# An antibody Fv against bacterial ribosomal protein uL24

The target, large ribosomal subunit protein uL24: MKVHKGDTVLVISGKDKGAKGKVLQAYPDRNRVLVEGVNRIKKHTAISTTQRGARSGGIVTQEAPIHVSNVMVVDSDGKPTRIGYRVDEETGKRVRISKRNGKDI

The starting Fv, numbered sequentially along each chain: VH: EVQLVQSGAEVKKPGDSLKISCKGSGYIFTLFGIGWVRQKPGKGLEWMGIIKTSNGVTRYSPSSLGQVSISVDKSISTAYLQWSSLKASDTAMYYCARFDDDDEEDAPNDFFDYWGQGTLVTVSS VL: QSVLTQPPSVSAAPGQKVTISCSGSNSNIGKFSVSWYQQLPETAPKLLIYENKIQASGIPDRFSGSKSGTSATLGITGLQTGDEADYYCGTRGLSKLTFVFGTGTKVTVL

In silico complex, binder last:
Amino acid sequence: MKVHKGDTVLVISGKDKGAKGKVLQAYPDRNRVLVEGVNRIKKHTAISTTQRGARSGGIVTQEAPIHVSNVMVVDSDGKPTRIGYRVDEETGKRVRISKRNGKDI
Amino acid sequence: EVQLVQSGAEVKKPGDSLKISCKGSGYIFTLFGIGWVRQKPGKGLEWMGIIKTSNGVTRYSPSSLGQVSISVDKSISTAYLQWSSLKASDTAMYYCARFDDDDEEDAPNDFFDYWGQGTLVTVSS
Amino acid sequence: QSVLTQPPSVSAAPGQKVTISCSGSNSNIGKFSVSWYQQLPETAPKLLIYENKIQASGIPDRFSGSKSGTSATLGITGLQTGDEADYYCGTRGLSKLTFVFGTGTKVTVL
């Protein structure tokens, strides 16, 4: 999956189209990402009592994963880009680059 | 401000050679491929082939293979479509279009996101 | 060579919705994502939709795309006289380096 944890992405499709956010978690096996401030849903959680007697849980709002096809990575110029690769001469490993500006992601 | 600018219209006779051009600007030319698409008068779009601009690797449609040549000069960000001997049936509008040429197995499918203005080739018998 | 089949024409009054089907096979639409192109009279094609459903830059949300199995659909809501054009679907063929267009659909605004 070309989108990694820690990337800044632009949502290009769906209800959150136009939002930018940091990728909090990547799920390569499902082609999904969790994006800060994107696809917030209400979740019912169990109400529990802590050792100090405080109550926790109930209805919370949290991000839910979205499919990577709904996002584009934002490059060093703050603009959405497609991802290309270069080979790092010292390690021999592929490094992601912005196809828009040619710089590393 | 991505642009693909094609060479001007051509009027030719059967048997003439021809090389038409497509110059890319406003982007890193070698990071994208160029495809050629023809449209015969009153007909739909027909994909002819593509070239990876970084290394010159080509792929042709069955109808174009052996009929035309696609090439690139990356020093001037220009792709070419060339005939050695035109036929009257080659009368058409020819478009170049940019595509993302990432061929990795997990890469997203790409599409022709920017198009040239077209080059009208008329071959009168 | 594979062919993506589209209806030859569709029509509707201004403000209405039209849909355009694109029928393929498991080797093209079933495997690869679909893109849609608008060709206004006497102009070059323009990308409308890519990755089955994503509007290209500057394309309004009233253009929508979807894919199910080996078929894809372009929807146009709020039809305007400026939408009168030919529309083509497209996808990869048997590999990422091949491409195929649909037969094209003429949209007429009544």
């Amino acid at each position: 999956m070309k989108v990694h944890k820690g990337d800044t992405v632009l949502v290009i499709s769906g209800k959150d189209k136009g939002a930018k956010g940091k990728v909090l978690q990547a799920y390569p096996d499902r082609n999904r990402v969790l994006v800060e401030g994107v696809n917030r849903i209400k979740k019912h959680t169990a109400i529990s009592t802590t050792q100090r007697g405080a109550r926790s849980g109930g209805i919370v709002t949290q991000e839910a994963p979205i499919h990577v096809s709904n996002v584009m990575v934002v490059d060093s110029d703050g603009k959405p880009t497609r991802i290309g690769y270069r080979v790092d001469e010292e390690t021999g490993k592929r490094v992601r680059i912005s196809k828009r500006n040619g710089k590393d992601i | 401000e991505v642009q693909l600018v094609q060479s001007g219209a051509e009027v030719k006779k059967p048997g003439d050679s021809l090389k038409i051009s497509c110059k890319g600007s406003g982007y890193i030319f070698t990071l994208f491929g160029i495809g050629w698409v023809r449209q015969k008068p009153g007909k739909g779009l027909e994909w002819m082939g593509i070239i990876k601009t970084s290394n010159g690797v080509t792929r042709y449609s069955p109808s174009s293979l052996g009929q035309v040549s696609i090439s690139v000069d990356k020093s001037i960000s220009t792709a070419y479509l060339q005939w050695s001997s035109l036929k009257a049936s080659d009368t058409a509008m020819y478009y170049c279009a940019r595509f993302d040429d990432d061929d990795e197995e997990d890469a997203p499918n790409d599409f022709f996101d920017y198009w040239g203005q077209g080059t009208l080739v008329t071959v009168s018998s | 060579q594979s062919v993506l089949t589209q209806p030859p024409s569709v029509s509707a009054a201004p403000g209405q919705k039209v849909t355009i089907s694109c029928s393929g096979s498991n080797s093209n639409i079933g495997k690869f994502s679909v893109s849609w192109y608008q060709q206004l009279p006497e102009t070059a094609p323009k990308l409308l939709i890519y990755e089955n459903k994503i509007q290209a830059s500057g394309i309004p949300d009233r253009f929508s795309g979807s894919k199910s199995g080996t078929s894809a659909t372009l929807g146009i809501t709020g039809l305007q006289t400026g939408d009168e054009a030919d529309y083509y679907c497209g996808t990869r063929g048997l590999s990422k380096l091949t491409f195929v267009f649909g037969t094209g659909t003429k949209v007429t605004v009544l």

All structures and outcomes here are computational predictions, with no laboratory measurement behind them.

## Light CDR-L2 and the heavy-chain loops

The first variant puts asparagine in place of heavy Leu31 and valine in place of light Ile54, for a large predicted loss. In the starting design, Leu31 of CDR-H1 rests against target Ile97 and Lys99, with a backbone hydrogen bond to Lys99, while Ile54 of CDR-L2 touches target Ile12. Asparagine is polar and valine is shorter, so both hydrophobic contacts may suffer, but the variant has no reliable pose to check.

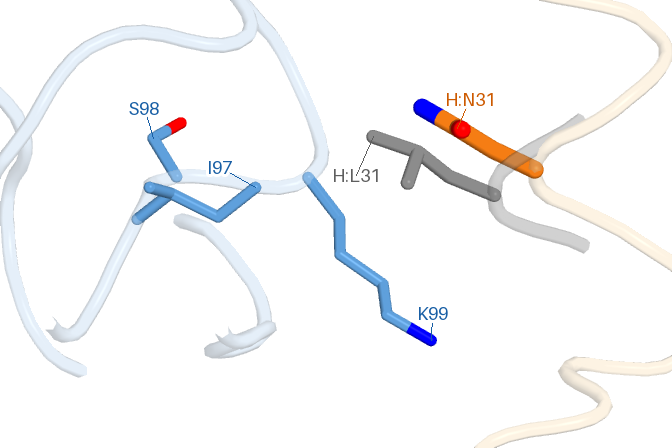
Asparagine (orange) in place of heavy Leu31 (gray), with target Ile97, Ser98 and Lys99 (blue). In every panel, a dashed line is a polar contact in that particular model; the text follows the consensus of the predictions, so the two can differ.

With glutamine in place of heavy Asp106 and leucine in place of light Ile54, the Fv is predicted to bind far worse. Asp106 of CDR-H3 only grazes target Met1, and the variant's placement is uncertain. Leucine's different branching may fit target Ile12 poorly, or losing a negative charge may weaken attraction to this basic target.

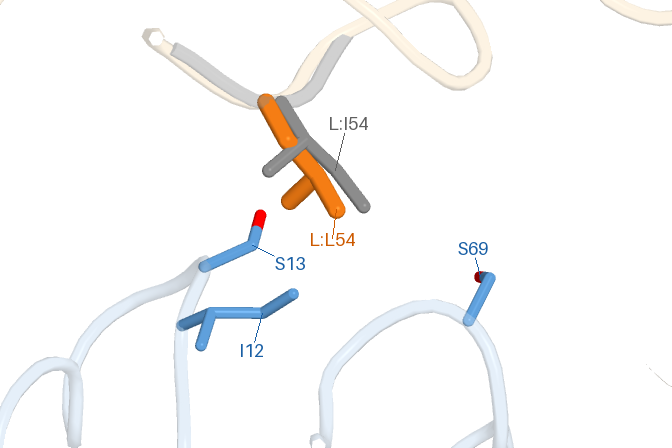
Leucine in place of light Ile54, overlaid on the earlier pose near target Ile12, Ser13 and Ser69.

Lysine in place of heavy Ile28, with aspartate in place of heavy Glu104, gives a large predicted loss. Ile28 lies against target Asn101, and Glu104 lies against target Tyr85 while forming a salt bridge with Arg94. No dependable pose emerges. Lysine brings positive charge to a basic region and aspartate shortens the acid's reach, so either could be responsible.

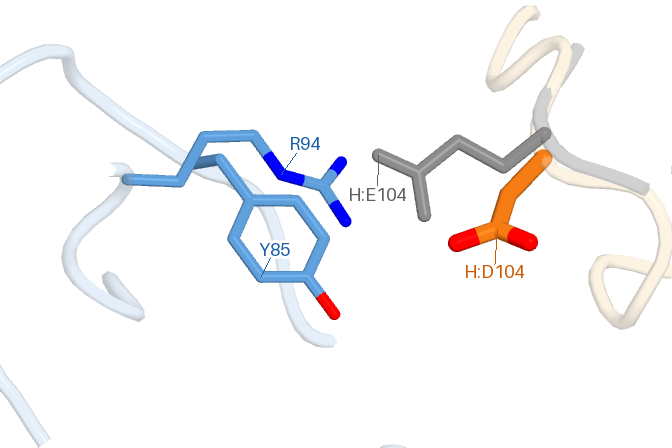
Aspartate in place of heavy Glu104, with target Tyr85 and Arg94.

Tryptophan in place of heavy Asp110, together with glutamine in place of light Ile54, is predicted to bind worse. Asp110 of CDR-H3 has no lasting target contact, though it could influence loop shape or overall charge. Glutamine offers target Ile12 a polar partner, probably a poor match, but the new contacts cannot be established.

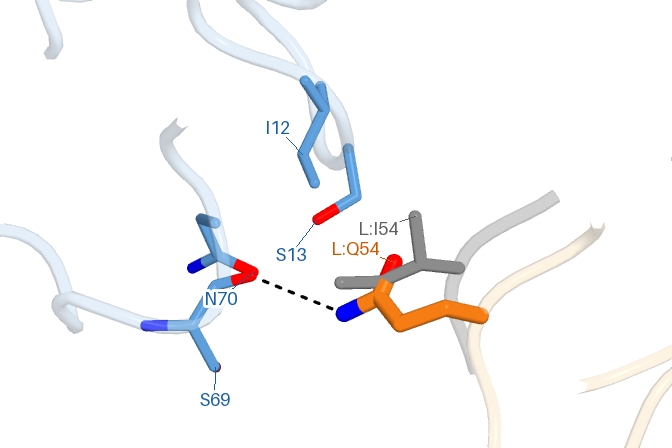
Glutamine in place of light Ile54, with target Ile12, Ser13, Ser69 and Asn70.

## The heavy chain around target Arg82 and Lys99

Pairing serine in place of heavy Asp113 with glutamine in place of light Ile54 brings a large predicted loss. Asp113 of CDR-H3 forms a salt bridge with target Arg82, which neutral serine cannot do, and the complex is no longer well defined. The previous variant shares the glutamine and loses less, suggesting that serine at 113 is harder to accommodate than tryptophan at 110.

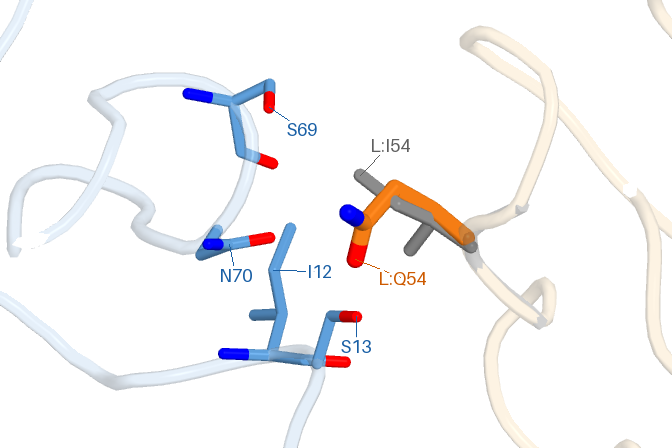
Glutamine in place of light Ile54, overlaid on the earlier pose near target Ile12, Ser13 and Asn70.

Tryptophan in place of heavy Asp113, on its own, is predicted to bind far worse. The acid paired with target Arg82 gives way to a large neutral ring, and the model finds no convincing arrangement. Here the loss belongs to one mutation, and the missing charge is a plausible cause that also fits the serine result.

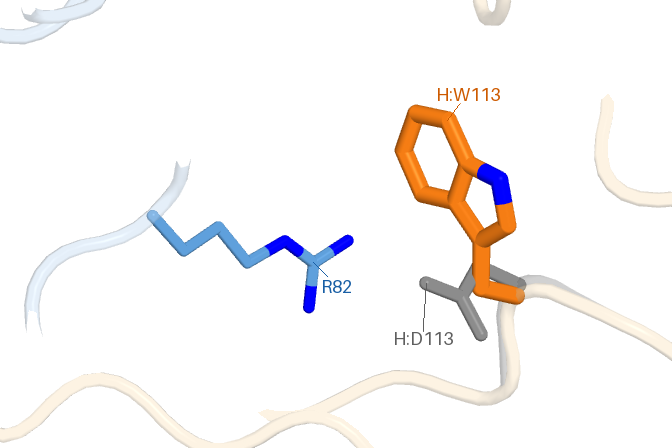
Tryptophan in place of heavy Asp113, overlaid on the earlier pose beside target Arg82.

The next variant has phenylalanine in place of heavy Leu31, valine in place of heavy Asp100 and asparagine in place of heavy Asp113, and the predicted loss is large. Asp100 of CDR-H3 sits against target Arg82 and Lys99, forming salt bridges with both. Neutralizing it and Asp113 removes that charge pairing, while phenylalanine adds bulk beside target Ile97. The pose is unresolved, and the effects cannot be separated.

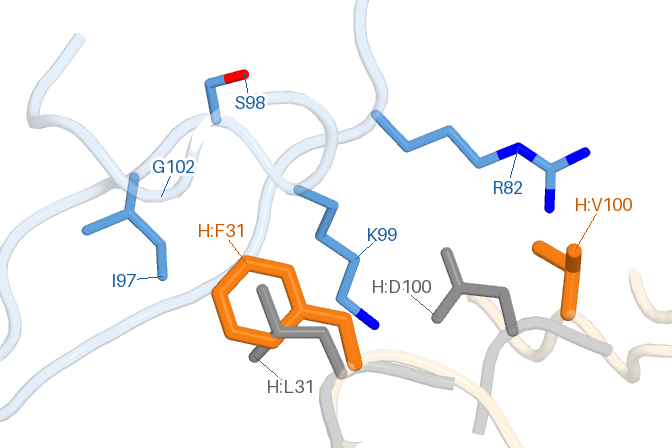
Phenylalanine in place of heavy Leu31 and valine in place of heavy Asp100, overlaid on the earlier pose near target Arg82, Ile97 and Lys99.

Tryptophan in place of heavy Leu31, with nothing else changed, is predicted to bind much worse. Leucine's fit against target Ile97 and Lys99 gives way to an uncertain pose. Tryptophan is also hydrophobic, so this site seems to need a particular size and shape as well.

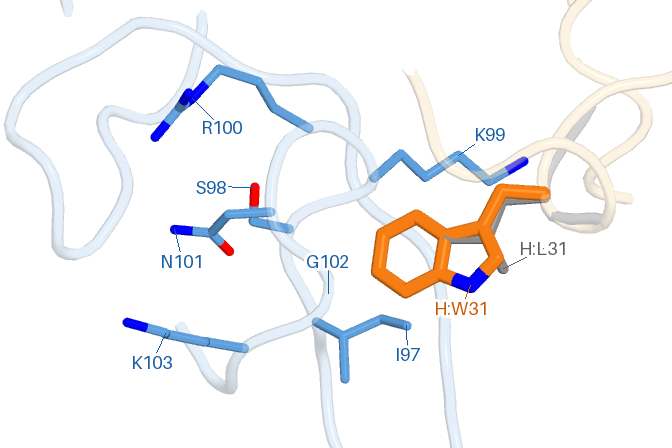
Tryptophan in place of heavy Leu31, overlaid on the earlier pose along target Ile97 to Lys103.

Methionine in place of heavy Leu31 and lysine in place of heavy Asp110 produce a large predicted loss, again without a trustworthy pose. Unbranched methionine may not reproduce leucine's fit on target Ile97 and Lys99. Although Asp110 makes no steady contact, reversing its charge could also make the loop less attractive to the target.

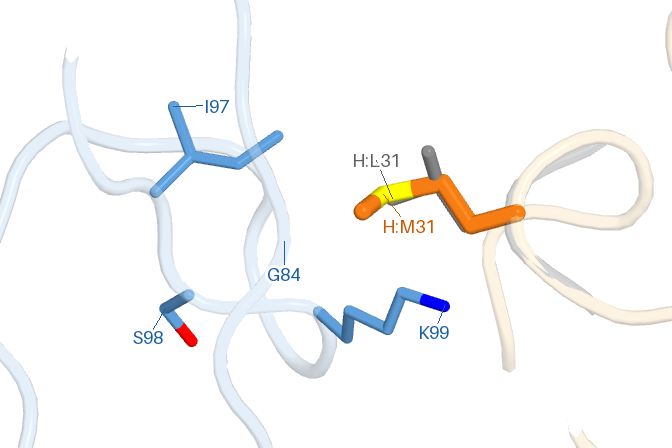
Methionine in place of heavy Leu31, overlaid on the earlier pose near target Ile97, Ser98 and Lys99.

## Around the rim and across the heavy-chain loops

Asparagine in place of heavy Lys52, with valine in place of light Ser95, gives a predicted gain, and both carry forward in the best design so far. Neither position, in CDR-H2 and CDR-L3 respectively, touches the target consistently before or after. Elsewhere, heavy Asn109 gains a backbone hydrogen bond to target Arg82, and light Glu51 gains a salt bridge to it. At target Lys99, heavy Asp101 trades its salt bridge for a backbone hydrogen bond, and heavy Asp100 loses its packing. The effect looks indirect, perhaps through loop shape or reduced positive charge.

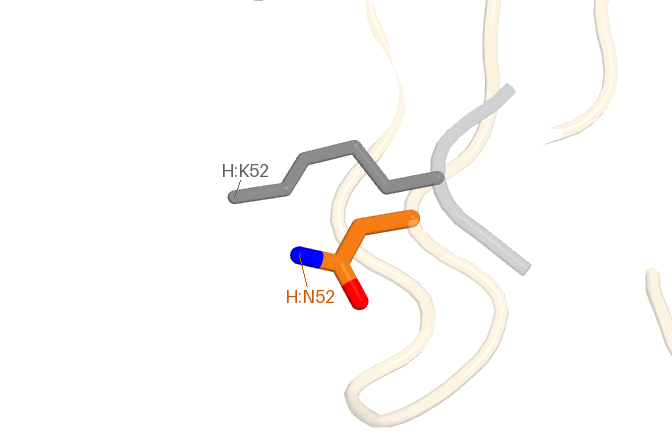
Asparagine in place of heavy Lys52, with no target residue near enough to draw.

Against that design, isoleucine in place of heavy Leu31 and threonine in place of light Ile54 are predicted to bind far worse. Isoleucine branches closer to the backbone, which may spoil the fit on target Ile97 and Lys99, and threonine offers target Ile12 less hydrophobic surface. With no secure pose, both explanations remain open.

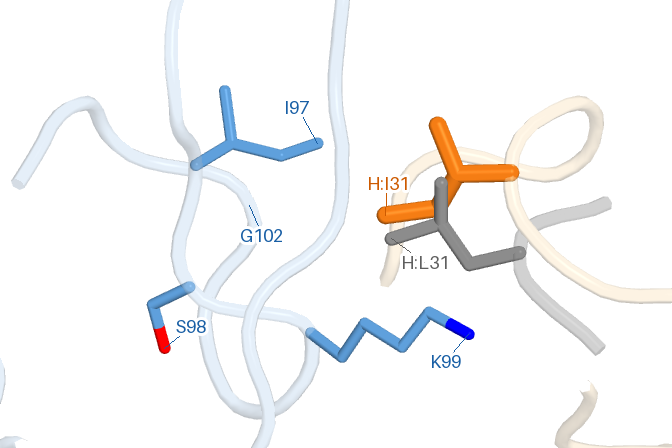
Isoleucine in place of heavy Leu31, with target Ile97, Lys99 and Gly102.

Glutamine in place of heavy Phe32, glutamate in place of heavy Asp103 and tryptophan in place of heavy Phe111 add up to a large predicted loss. The original residues lie against target Lys99, Tyr85 and Arg82, respectively. Aromatic rings suit the long side chains of lysine and arginine, so removing one ring or enlarging the other could hurt, as could lengthening the acid. The variant's contacts are too uncertain to say which.

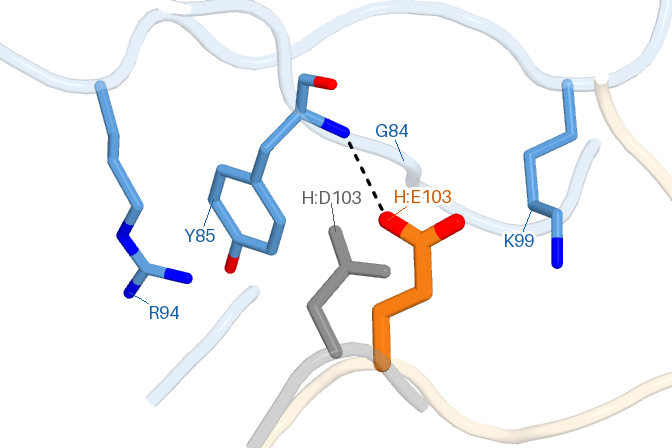
Glutamate in place of heavy Asp103, with target Tyr85, Arg94 and Lys99.

## Light and heavy residues facing target Arg82 and Lys99

Arginine in place of light Tyr50 is predicted to bind better and joins the best design so far. The framework tyrosine only brushes target Ile12 and Met72, whereas the arginine sits near target Arg82, where like charges would ordinarily repel. Heavy Asp100 gains a backbone hydrogen bond to Arg82. Nearby binder acids may offset the added charge, but the contacts do not fully explain the result.

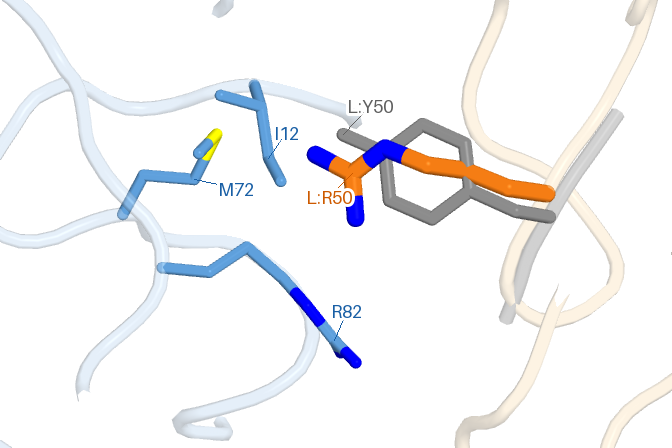
Arginine in place of light Tyr50, with target Ile12, Met72 and Arg82.

Aspartate in place of heavy Asn109, leucine in place of light Phe32 and serine in place of light Glu51 yield a predicted gain, and all are kept. Asp109 retains the backbone hydrogen bond to target Arg82 and adds a salt bridge, while Ser51 gives up glutamate's bridge and only skims Arg82. Light position 32, in CDR-L1, has no stable contact either way. Heavy Asp103 gains a salt bridge to target Arg94, while the heavy Asp100 backbone bond to Arg82 and a hydrogen bond from heavy Glu104 to target Tyr85 disappear. Arg82 may be better served by an acid on CDR-H3, though no mutation here is tested alone.

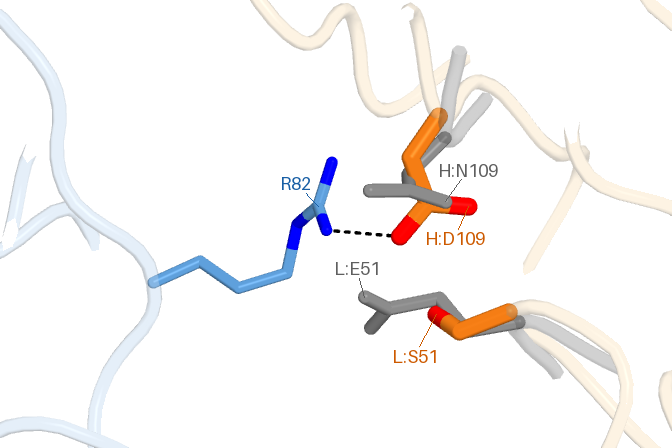
Aspartate in place of heavy Asn109 and serine in place of light Glu51, with target Arg82.

With asparagine in place of heavy Ile28, serine in place of heavy Phe32 and serine in place of light Arg50, the predicted loss is large. Small polar residues replace those resting on target Asn101 and Lys99, and the Fv cannot be placed reliably. Removing the like charge near target Arg82 does not rescue it. Lost CDR-H1 packing is a likely contributor, although losing Arg50 may matter too.

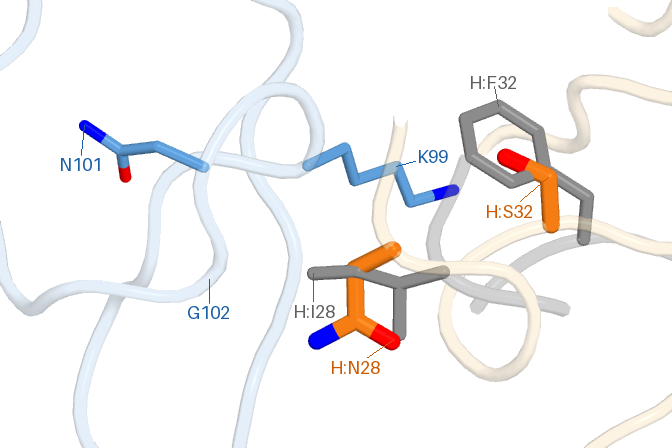
Asparagine in place of heavy Ile28 and serine in place of heavy Phe32, with target Lys99, Asn101 and Gly102.

## The whole interface

The best design overall carries heavy Asn52 and Asp109 with light Leu32, Arg50, Ser51 and Val95. It has a confidently modelled interface and is predicted to bind far better than the start.

Its sequence: VH: EVQLVQSGAEVKKPGDSLKISCKGSGYIFTLFGIGWVRQKPGKGLEWMGIINTSNGVTRYSPSSLGQVSISVDKSISTAYLQWSSLKASDTAMYYCARFDDDDEEDAPDDFFDYWGQGTLVTVSS VL: QSVLTQPPSVSAAPGQKVTISCSGSNSNIGKLSVSWYQQLPETAPKLLIRSNKIQASGIPDRFSGSKSGTSATLGITGLQTGDEADYYCGTRGLVKLTFVFGTGTKVTVL

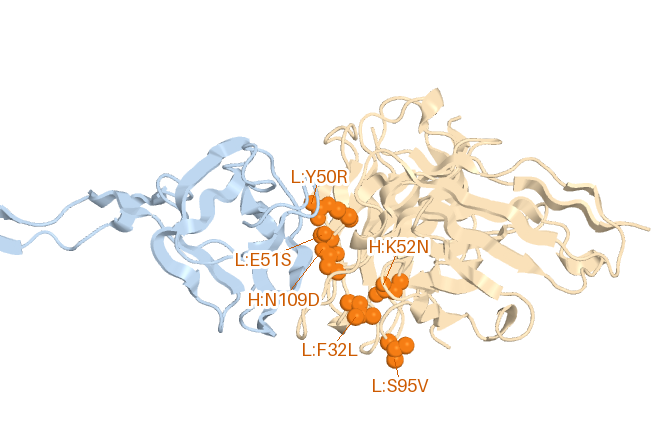
The final complex, with the target pale blue, the binder pale orange and the changed side chains as orange spheres.

The predictions favor an acidic CDR-H3 against this basic target: heavy Asp100 and Asp109 at target Arg82, Asp100 also at Lys99, Asp102 at Lys2 and Asp103 at Arg94. The light chain adds Asp61 at target Lys17 and a hydrogen bond from Lys53 to target Asn70. Charge is not an absolute rule, since light Arg50 is favored beside Arg82.

They also favor keeping the hydrophobic contacts: heavy Leu31 on target Ile97 and Lys99, heavy Phe32 on Lys99, heavy Ile28 on Asn101, heavy Phe111 on Arg82 and light Ile54 on Ile12. Every variant altering one of these is a predicted loss, even with similar side chains, although only Leu31 is changed alone. The clearest things to avoid are tryptophan at heavy 31 or 113. Neutralizing heavy Asp113 looks risky in general, even though its salt bridge is not among the final design's contacts.